# Editing a minibinder against an Agarivorans DUF6933 domain-containing protein

Target sequence: MIEIQISNDVQAWLPRELPSLENASVRHSWSAHAFAVDSHECLAVLERNSGYVMLFFDLNKRDYQNFSRVWQLRLLTEAIAVADLQDEEIEALKKNMLADFQNVLVTDGVNHPVAPQLDKLKNLIQVMAKREGKVPSQQMDEFRWGVILNDYAQRQNGLSPYQKMQSQWQAMAATAQFHQVSAQSSSTKLLH

Starting minibinder: MLSEEEEEEEEKEIKKKWKEFKKKLKKADDDEEVAEAMMKFNRDLEKHGDSLLFKFLRAIPSS

This is the structural model for those sequences.
Amino acid sequence: MIEIQISNDVQAWLPRELPSLENASVRHSWSAHAFAVDSHECLAVLERNSGYVMLFFDLNKRDYQNFSRVWQLRLLTEAIAVADLQDEEIEALKKNMLADFQNVLVTDGVNHPVAPQLDKLKNLIQVMAKREGKVPSQQMDEFRWGVILNDYAQRQNGLSPYQKMQSQWQAMAATAQFHQVSAQSSSTKLLH
Amino acid sequence: MLSEEEEEEEEKEIKKKWKEFKKKLKKADDDEEVAEAMMKFNRDLEKHGDSLLFKFLRAIPSS
Repeated sequence: MIEIQISNDVQAWLPRELPSLENASVRHSWSAHAFAVDSHECLAVLERNSGYVMLFFDLNKRDYQNFSRVWQLRLLTEAIAVADLQDEEIEALKKNMLADFQNVLVTDGVNHPVAPQLDKLKNLIQVMAKREGKVPSQQMDEFRWGVILNDYAQRQNGLSPYQKMQSQWQAMAATAQFHQVSAQSSSTKLLH
Repeated sequence: MLSEEEEEEEEKEIKKKWKEFKKKLKKADDDEEVAEAMMKFNRDLEKHGDSLLFKFLRAIPSS
């Protein structure tokens, strides 16, 4: 199960009455947070284990109403780009991710703390936009800003969020190729 | 369409810019200087990016 926890500042644009997961066992957890960047809105969607962030600027109400789909398409695109895989590994990763997309739940994040690193990223994004005089207008620009931010921050193991998320996607691809033969990482339990 | 040799040259150039970016980060004293280094590197990446995703991935070390 993939959970996308939505902060209070985003909930006004979403379908009514998001479910709340109490102590649910989730394999992949993301947090979505919205904040102002000059005259624009940034939605930062953070993977909680790696600290990897995906950026969306100026999503409209329709995008928020279809957020699960918006997120799925971006995630697939970024995973293929970041994982640095051969063609057969890419196909294995896509298959695994599409199966996981059957179990995406958008939830009320009120019971989850805001990740501390998000405040630093928010400040940096705001200063970046001020100095550049604009925000990303295309998905490739959003990805490029994200990669720079994901490569910048260092985590406990000396690995960046970029490196951690890359390794998770590489492991996911490898697990999908050998699903029926050997012991698995935790990401494959849903598909049995 | 770029030849294999032209693609390799672009990858070397991006790696060089990435190293320059990291050096600027080590010298940065505040968020303004960090953001300036990030935006310079962003502009360097943009110059090389008609196939931004593909070129960018080959330029950044996978470690």

Every structure and every effect on binding described here comes from computation, not from experiment.

## Trial 1: V34->S

Q: What does V34->S do in the binder's second helix?

A: The design ranks about level with the start, which remains the running best. Valine rests against the target's L124 and Y152, while the smaller, polar serine only grazes them. Those hydrophobic contacts seem to contribute little.

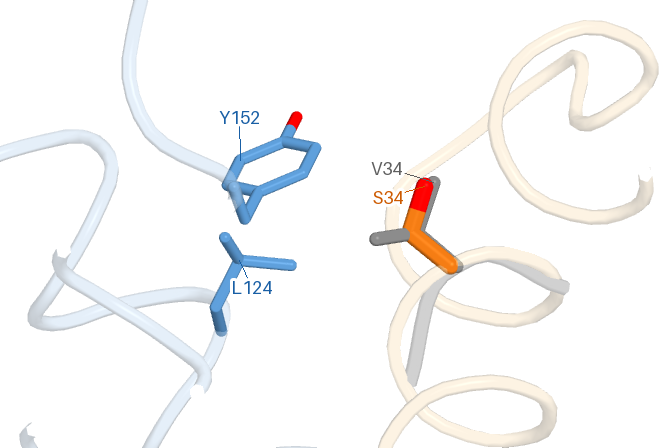
V34->S beside the target's L124 and Y152, with the old side chain gray, the new one orange and target residues blue. The close-ups each come from a single predicted structure, whose polar contacts are dashed; the text follows the consensus of the predictions, so the two can differ.

## Trial 2: A35->E

Q: How does the binder fare with A35->E, one position along?

A: It ranks far lower, and the edit is dropped. Alanine sits against the target's V127 and M128; with glutamate, the binder cannot be placed reliably. A longer, charged side chain probably fits poorly against this nonpolar patch.

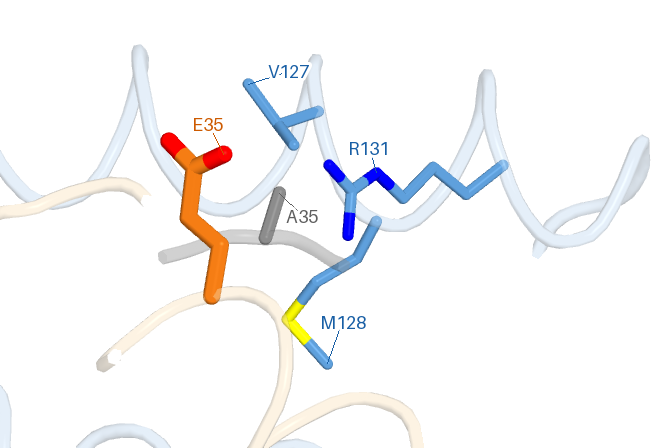
A35->E with the target's V127, M128 and R131.

## Trial 3: A35->P

Q: And with A35->P?

A: This edit is predicted to impair binding severely and is discarded. Again there is no trustworthy model of the complex. Proline lacks the backbone NH that a helix uses for hydrogen bonding, so it may distort the stretch facing the target's V127 and M128.

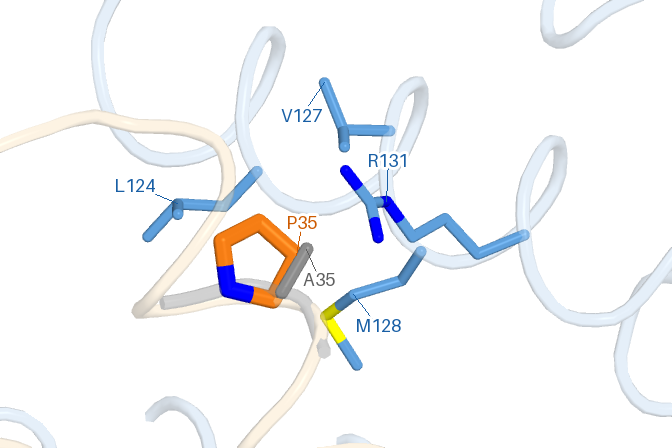
A35->P with the target's L124, V127, M128 and R131.

## Trial 4: E46->Q

Q: Does E46->Q, further along the second helix, make a difference?

A: The ranking hardly moves, so the start stays in place. Glutamate forms a salt bridge with the target's R144 but also lies near the negative D141. Neutral glutamine still leans on R144 while shedding both attraction and repulsion, which may cancel out.

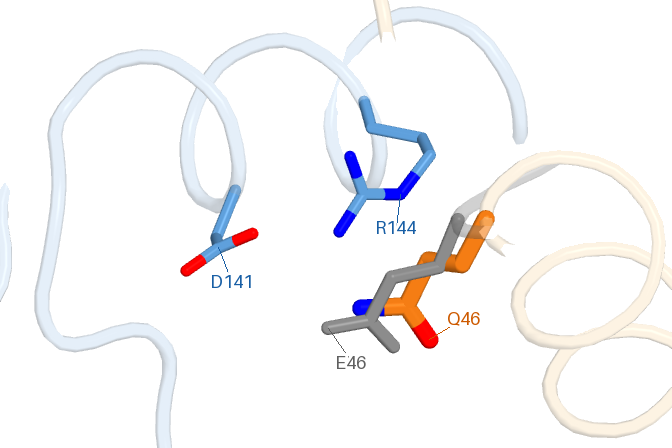
E46->Q near the target's D141 and R144.

## Trial 5: E36->D

Q: What follows from shortening a binder acid with E36->D?

A: Predicted binding is essentially unchanged, and the edit is not kept. Aspartate preserves both the contact and the salt bridge with the target's R131, whose long, flexible side chain can presumably reach either acid.

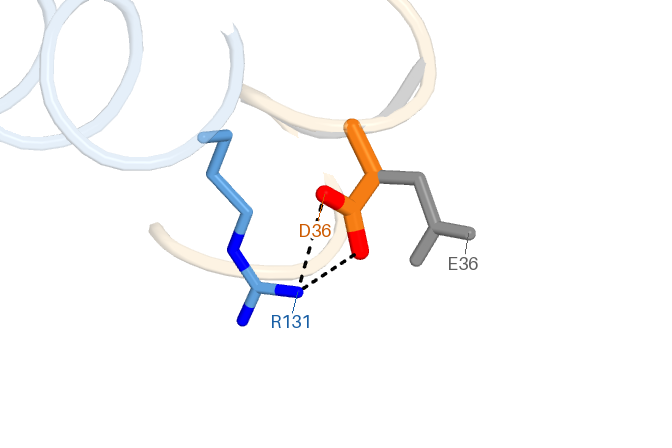
E36->D beside the target's R131.

## Trial 6: W18->Y

Q: How does W18->Y in the binder's first helix turn out?

A: It ranks far higher and becomes the running best. Like tryptophan, tyrosine lies against the target's D151 and hydrogen bonds to it. Elsewhere, the binder's E32 gains a contact with the target's V127, but that also appears with E36->D, to no benefit. The smaller ring and its hydroxyl may suit D151 better, though the contacts do not explain so large a gain.

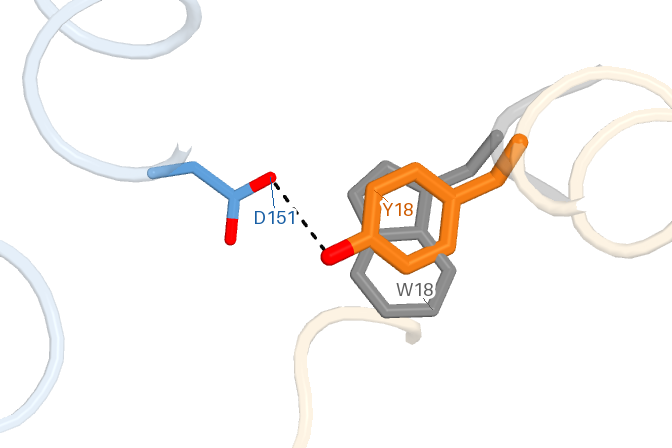
W18->Y next to the target's D151.

## Trial 7: F41->A

Q: With Y18 in place, what is the effect of F41->A in the second helix?

A: The design ranks far below the running best, so F41 stays. Phenylalanine covers the target's I148, which alanine scarcely reaches. The binder's L45 also loses I148, and its E32 loses the target's V127. The large ring likely anchors a hydrophobic cluster around I148.

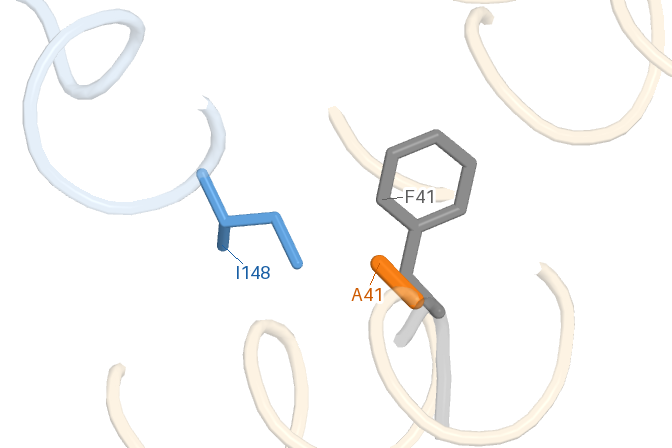
F41->A beside the target's I148.

## Trial 8: A35->P

Q: How does A35->P behave in the binder that carries Y18?

A: Once more it ranks much lower and is set aside. This time the model shows proline meeting the target's V127 and M128, as alanine does, plus L124. Nearby contacts rearrange: the binder's E32 replaces E36 against the target's R131, and its L45 leaves the target's I148. Helix strain may outweigh the extra contact.

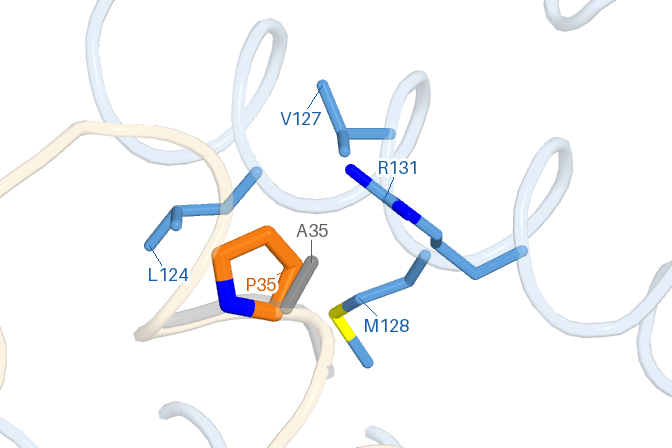
A35->P among the target's L124, V127, M128 and R131.

## Trial 9: I60->Q

Q: What about I60->Q in the binder's C-terminal loop?

A: It ranks much like the running best and is not adopted. Isoleucine touches the target's D151 and Y162, whereas glutamine finds no lasting partner. Meanwhile, the binder's F54 takes over from L53 against the target's F143. The loop's hydrophobic contact appears dispensable.

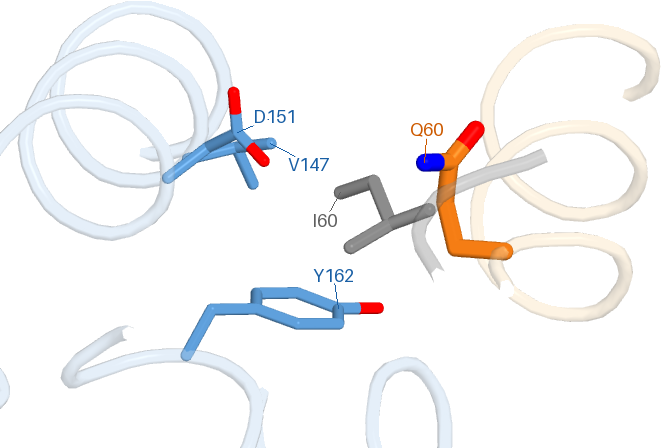
I60->Q with the target's V147, D151 and Y162.

## Trial 10: V34->F

Q: What happens when V34->F puts an aromatic ring in the second helix?

A: The edit is predicted to impair binding greatly, so valine stays. Despite its size, phenylalanine only brushes the target's K120 and L124, and it loses valine's contact with Y152. The binder's L53 also parts from the target's R144. Since serine is tolerated here, the ring is probably too bulky.

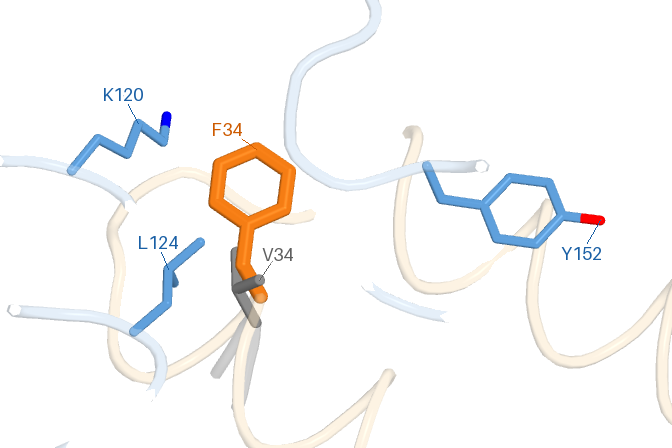
V34->F near the target's K120, L124 and Y152.

## Trial 11: E36->A

Q: How does the binder respond to losing a charge through E36->A?

A: It ranks about the same, leaving the running best unchanged. Alanine still touches the target's R131 but cannot form a salt bridge. That bridge seems optional, perhaps because the binder's E32 can also pair with R131.

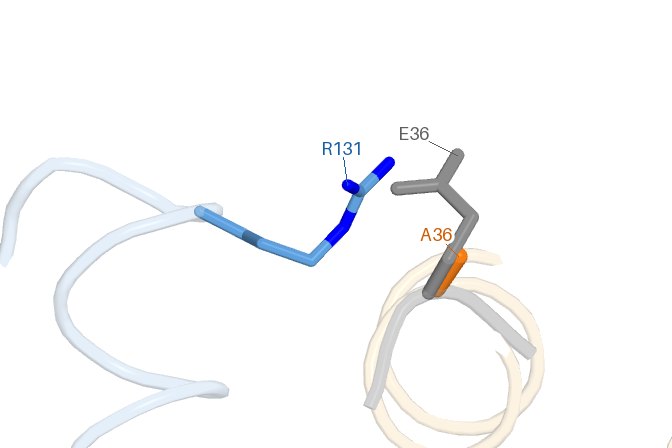
E36->A beside the target's R131.

## Trial 12: M39->V

Q: Where does M39->V, in the middle of the second helix, leave the design?

A: It ranks higher, and V39 joins Y18 in the running best. Methionine contacts the target's M128, E132 and W145; valine keeps the first two and trades W145 for R131. The binder's D31 now touches the target's K120 and hydrogen bonds to N123, and the binder's N42 hydrogen bonds to the target's E132. A few contacts go, including the one between the binder's A35 and the target's M128. The shorter side chain may let the helix settle where its polar groups find partners.

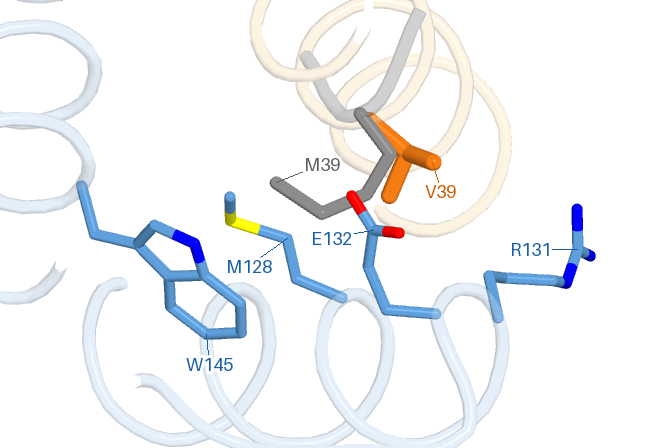
M39->V with the target's M128, R131, E132 and W145.

## Trial 13: L53->F

Q: What does L53->F bring to the binder's third helix?

A: It is predicted to improve binding and is carried forward with Y18 and V39. Phenylalanine keeps leucine's contacts with the target's M140, F143 and R144, and also reaches V147. The broader ring plausibly covers this mostly nonpolar surface more fully, even though the binder's L57 loses touch with F143.

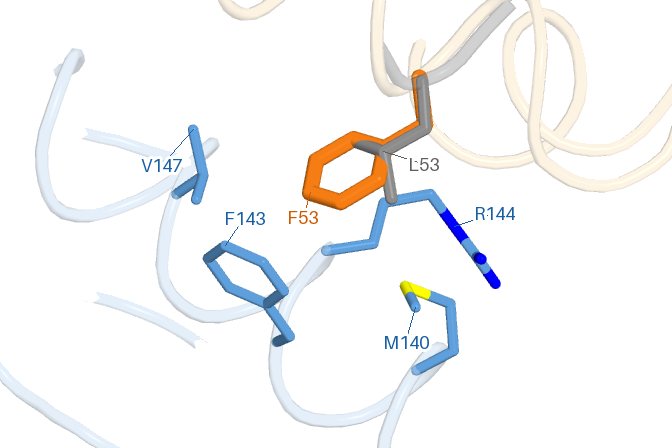
L53->F with the target's M140, F143, R144 and V147.

## Trial 14: V34->K

Q: How does the binder take a positive charge from V34->K?

A: The design ranks far lower, and the edit is rejected. Lysine loses the target's Y152 and only skims L124. The whole binder repositions: its Y18 no longer rests against the target's D151, and its N42 loses the hydrogen bond to the target's E132. Taken with serine and phenylalanine, this suggests a size limit at position 34, with charge a possible added cost.

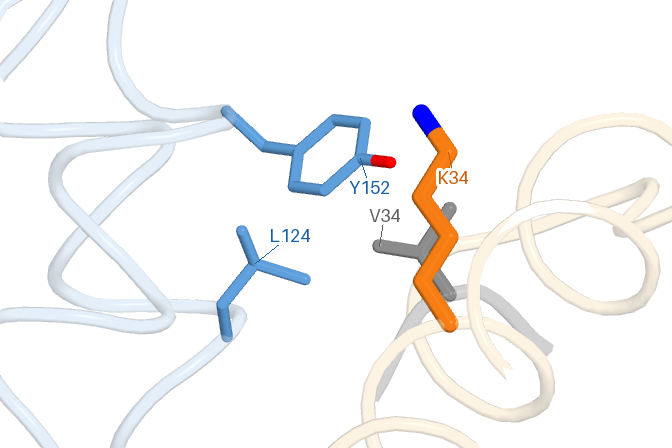
V34->K near the target's L124 and Y152.

## Trial 15: M38->Q

Q: What comes of M38->Q, a helical turn further on?

A: It is predicted to impair binding, so M38 is retained. Methionine nestles among the target's L124, M128, I148, L149 and Y152, while glutamine keeps only M128 and I148. The binder's E46 also ends up near the like-charged E132 of the target. Glutamine is similar in length, but its polar amide likely suits this hydrophobic hollow poorly.

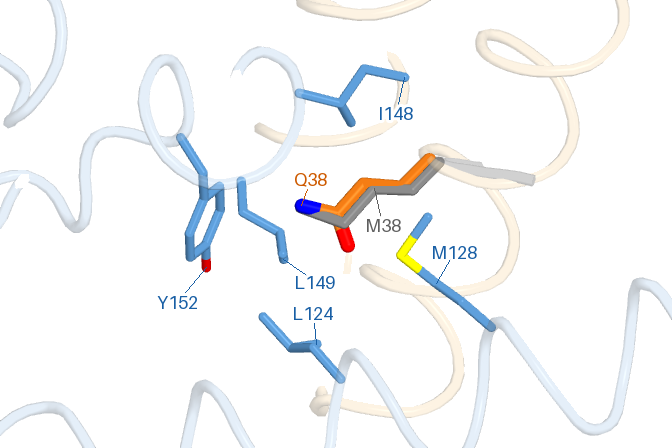
M38->Q among the target's L124, M128, I148, L149 and Y152.

## Trial 16: S62->K

Q: Does S62->K, near the binder's C-terminus, change anything?

A: It ranks on a par with the running best and is left out. Serine has only glancing contact with the target's Q163 and Q166, whereas lysine forms a salt bridge with D84. An ion pair made from a probably mobile tail may be worth little.

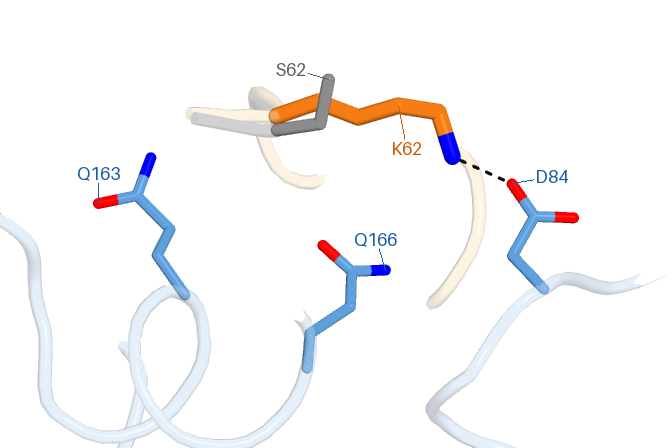
S62->K with the target's D84, Q163 and Q166.

## The final design

The overall best combines W18->Y, M39->V and L53->F. It ranks far higher than the start, and its interface is predicted with confidence.

Final sequence: MLSEEEEEEEEKEIKKKYKEFKKKLKKADDDEEVAEAMVKFNRDLEKHGDSLFFKFLRAIPSS

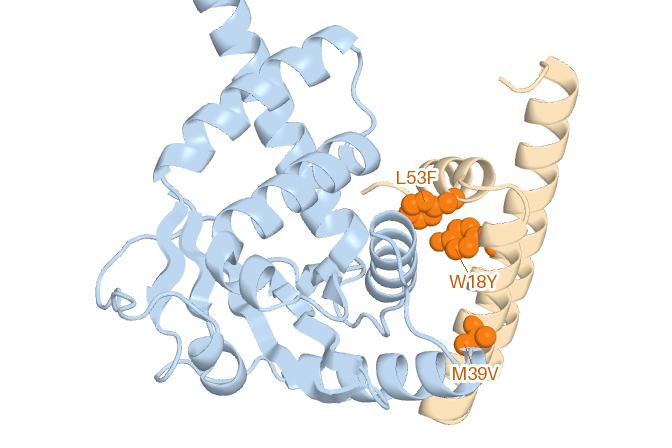
The final complex, with the target pale blue, the binder pale orange and side chains that differ from the start as orange spheres.

## What this target wants from a binder

The predictions favor a hydrophobic center on the binder's second helix. M38 fills the hollow lined by the target's L124, M128, I148, L149 and Y152, and the ring of F41 covers I148. Beside them, the models prefer compact side chains: valine or serine at binder position 34, alanine at 35, and valine over methionine at 39.

On the flanking helices, they favor tyrosine over tryptophan at binder position 18, facing the target's D151, and phenylalanine over leucine at 53, against the target's M140, F143, R144 and V147. Binder positions 36, 46, 60 and 62 tolerate the edits tried, and adding or removing a single salt bridge at 36, 46 or 62 makes little predicted difference.

The predictions argue against bulky or long side chains at binder position 34, glutamate or proline at 35, a polar amide at 38, and giving up the ring at 41.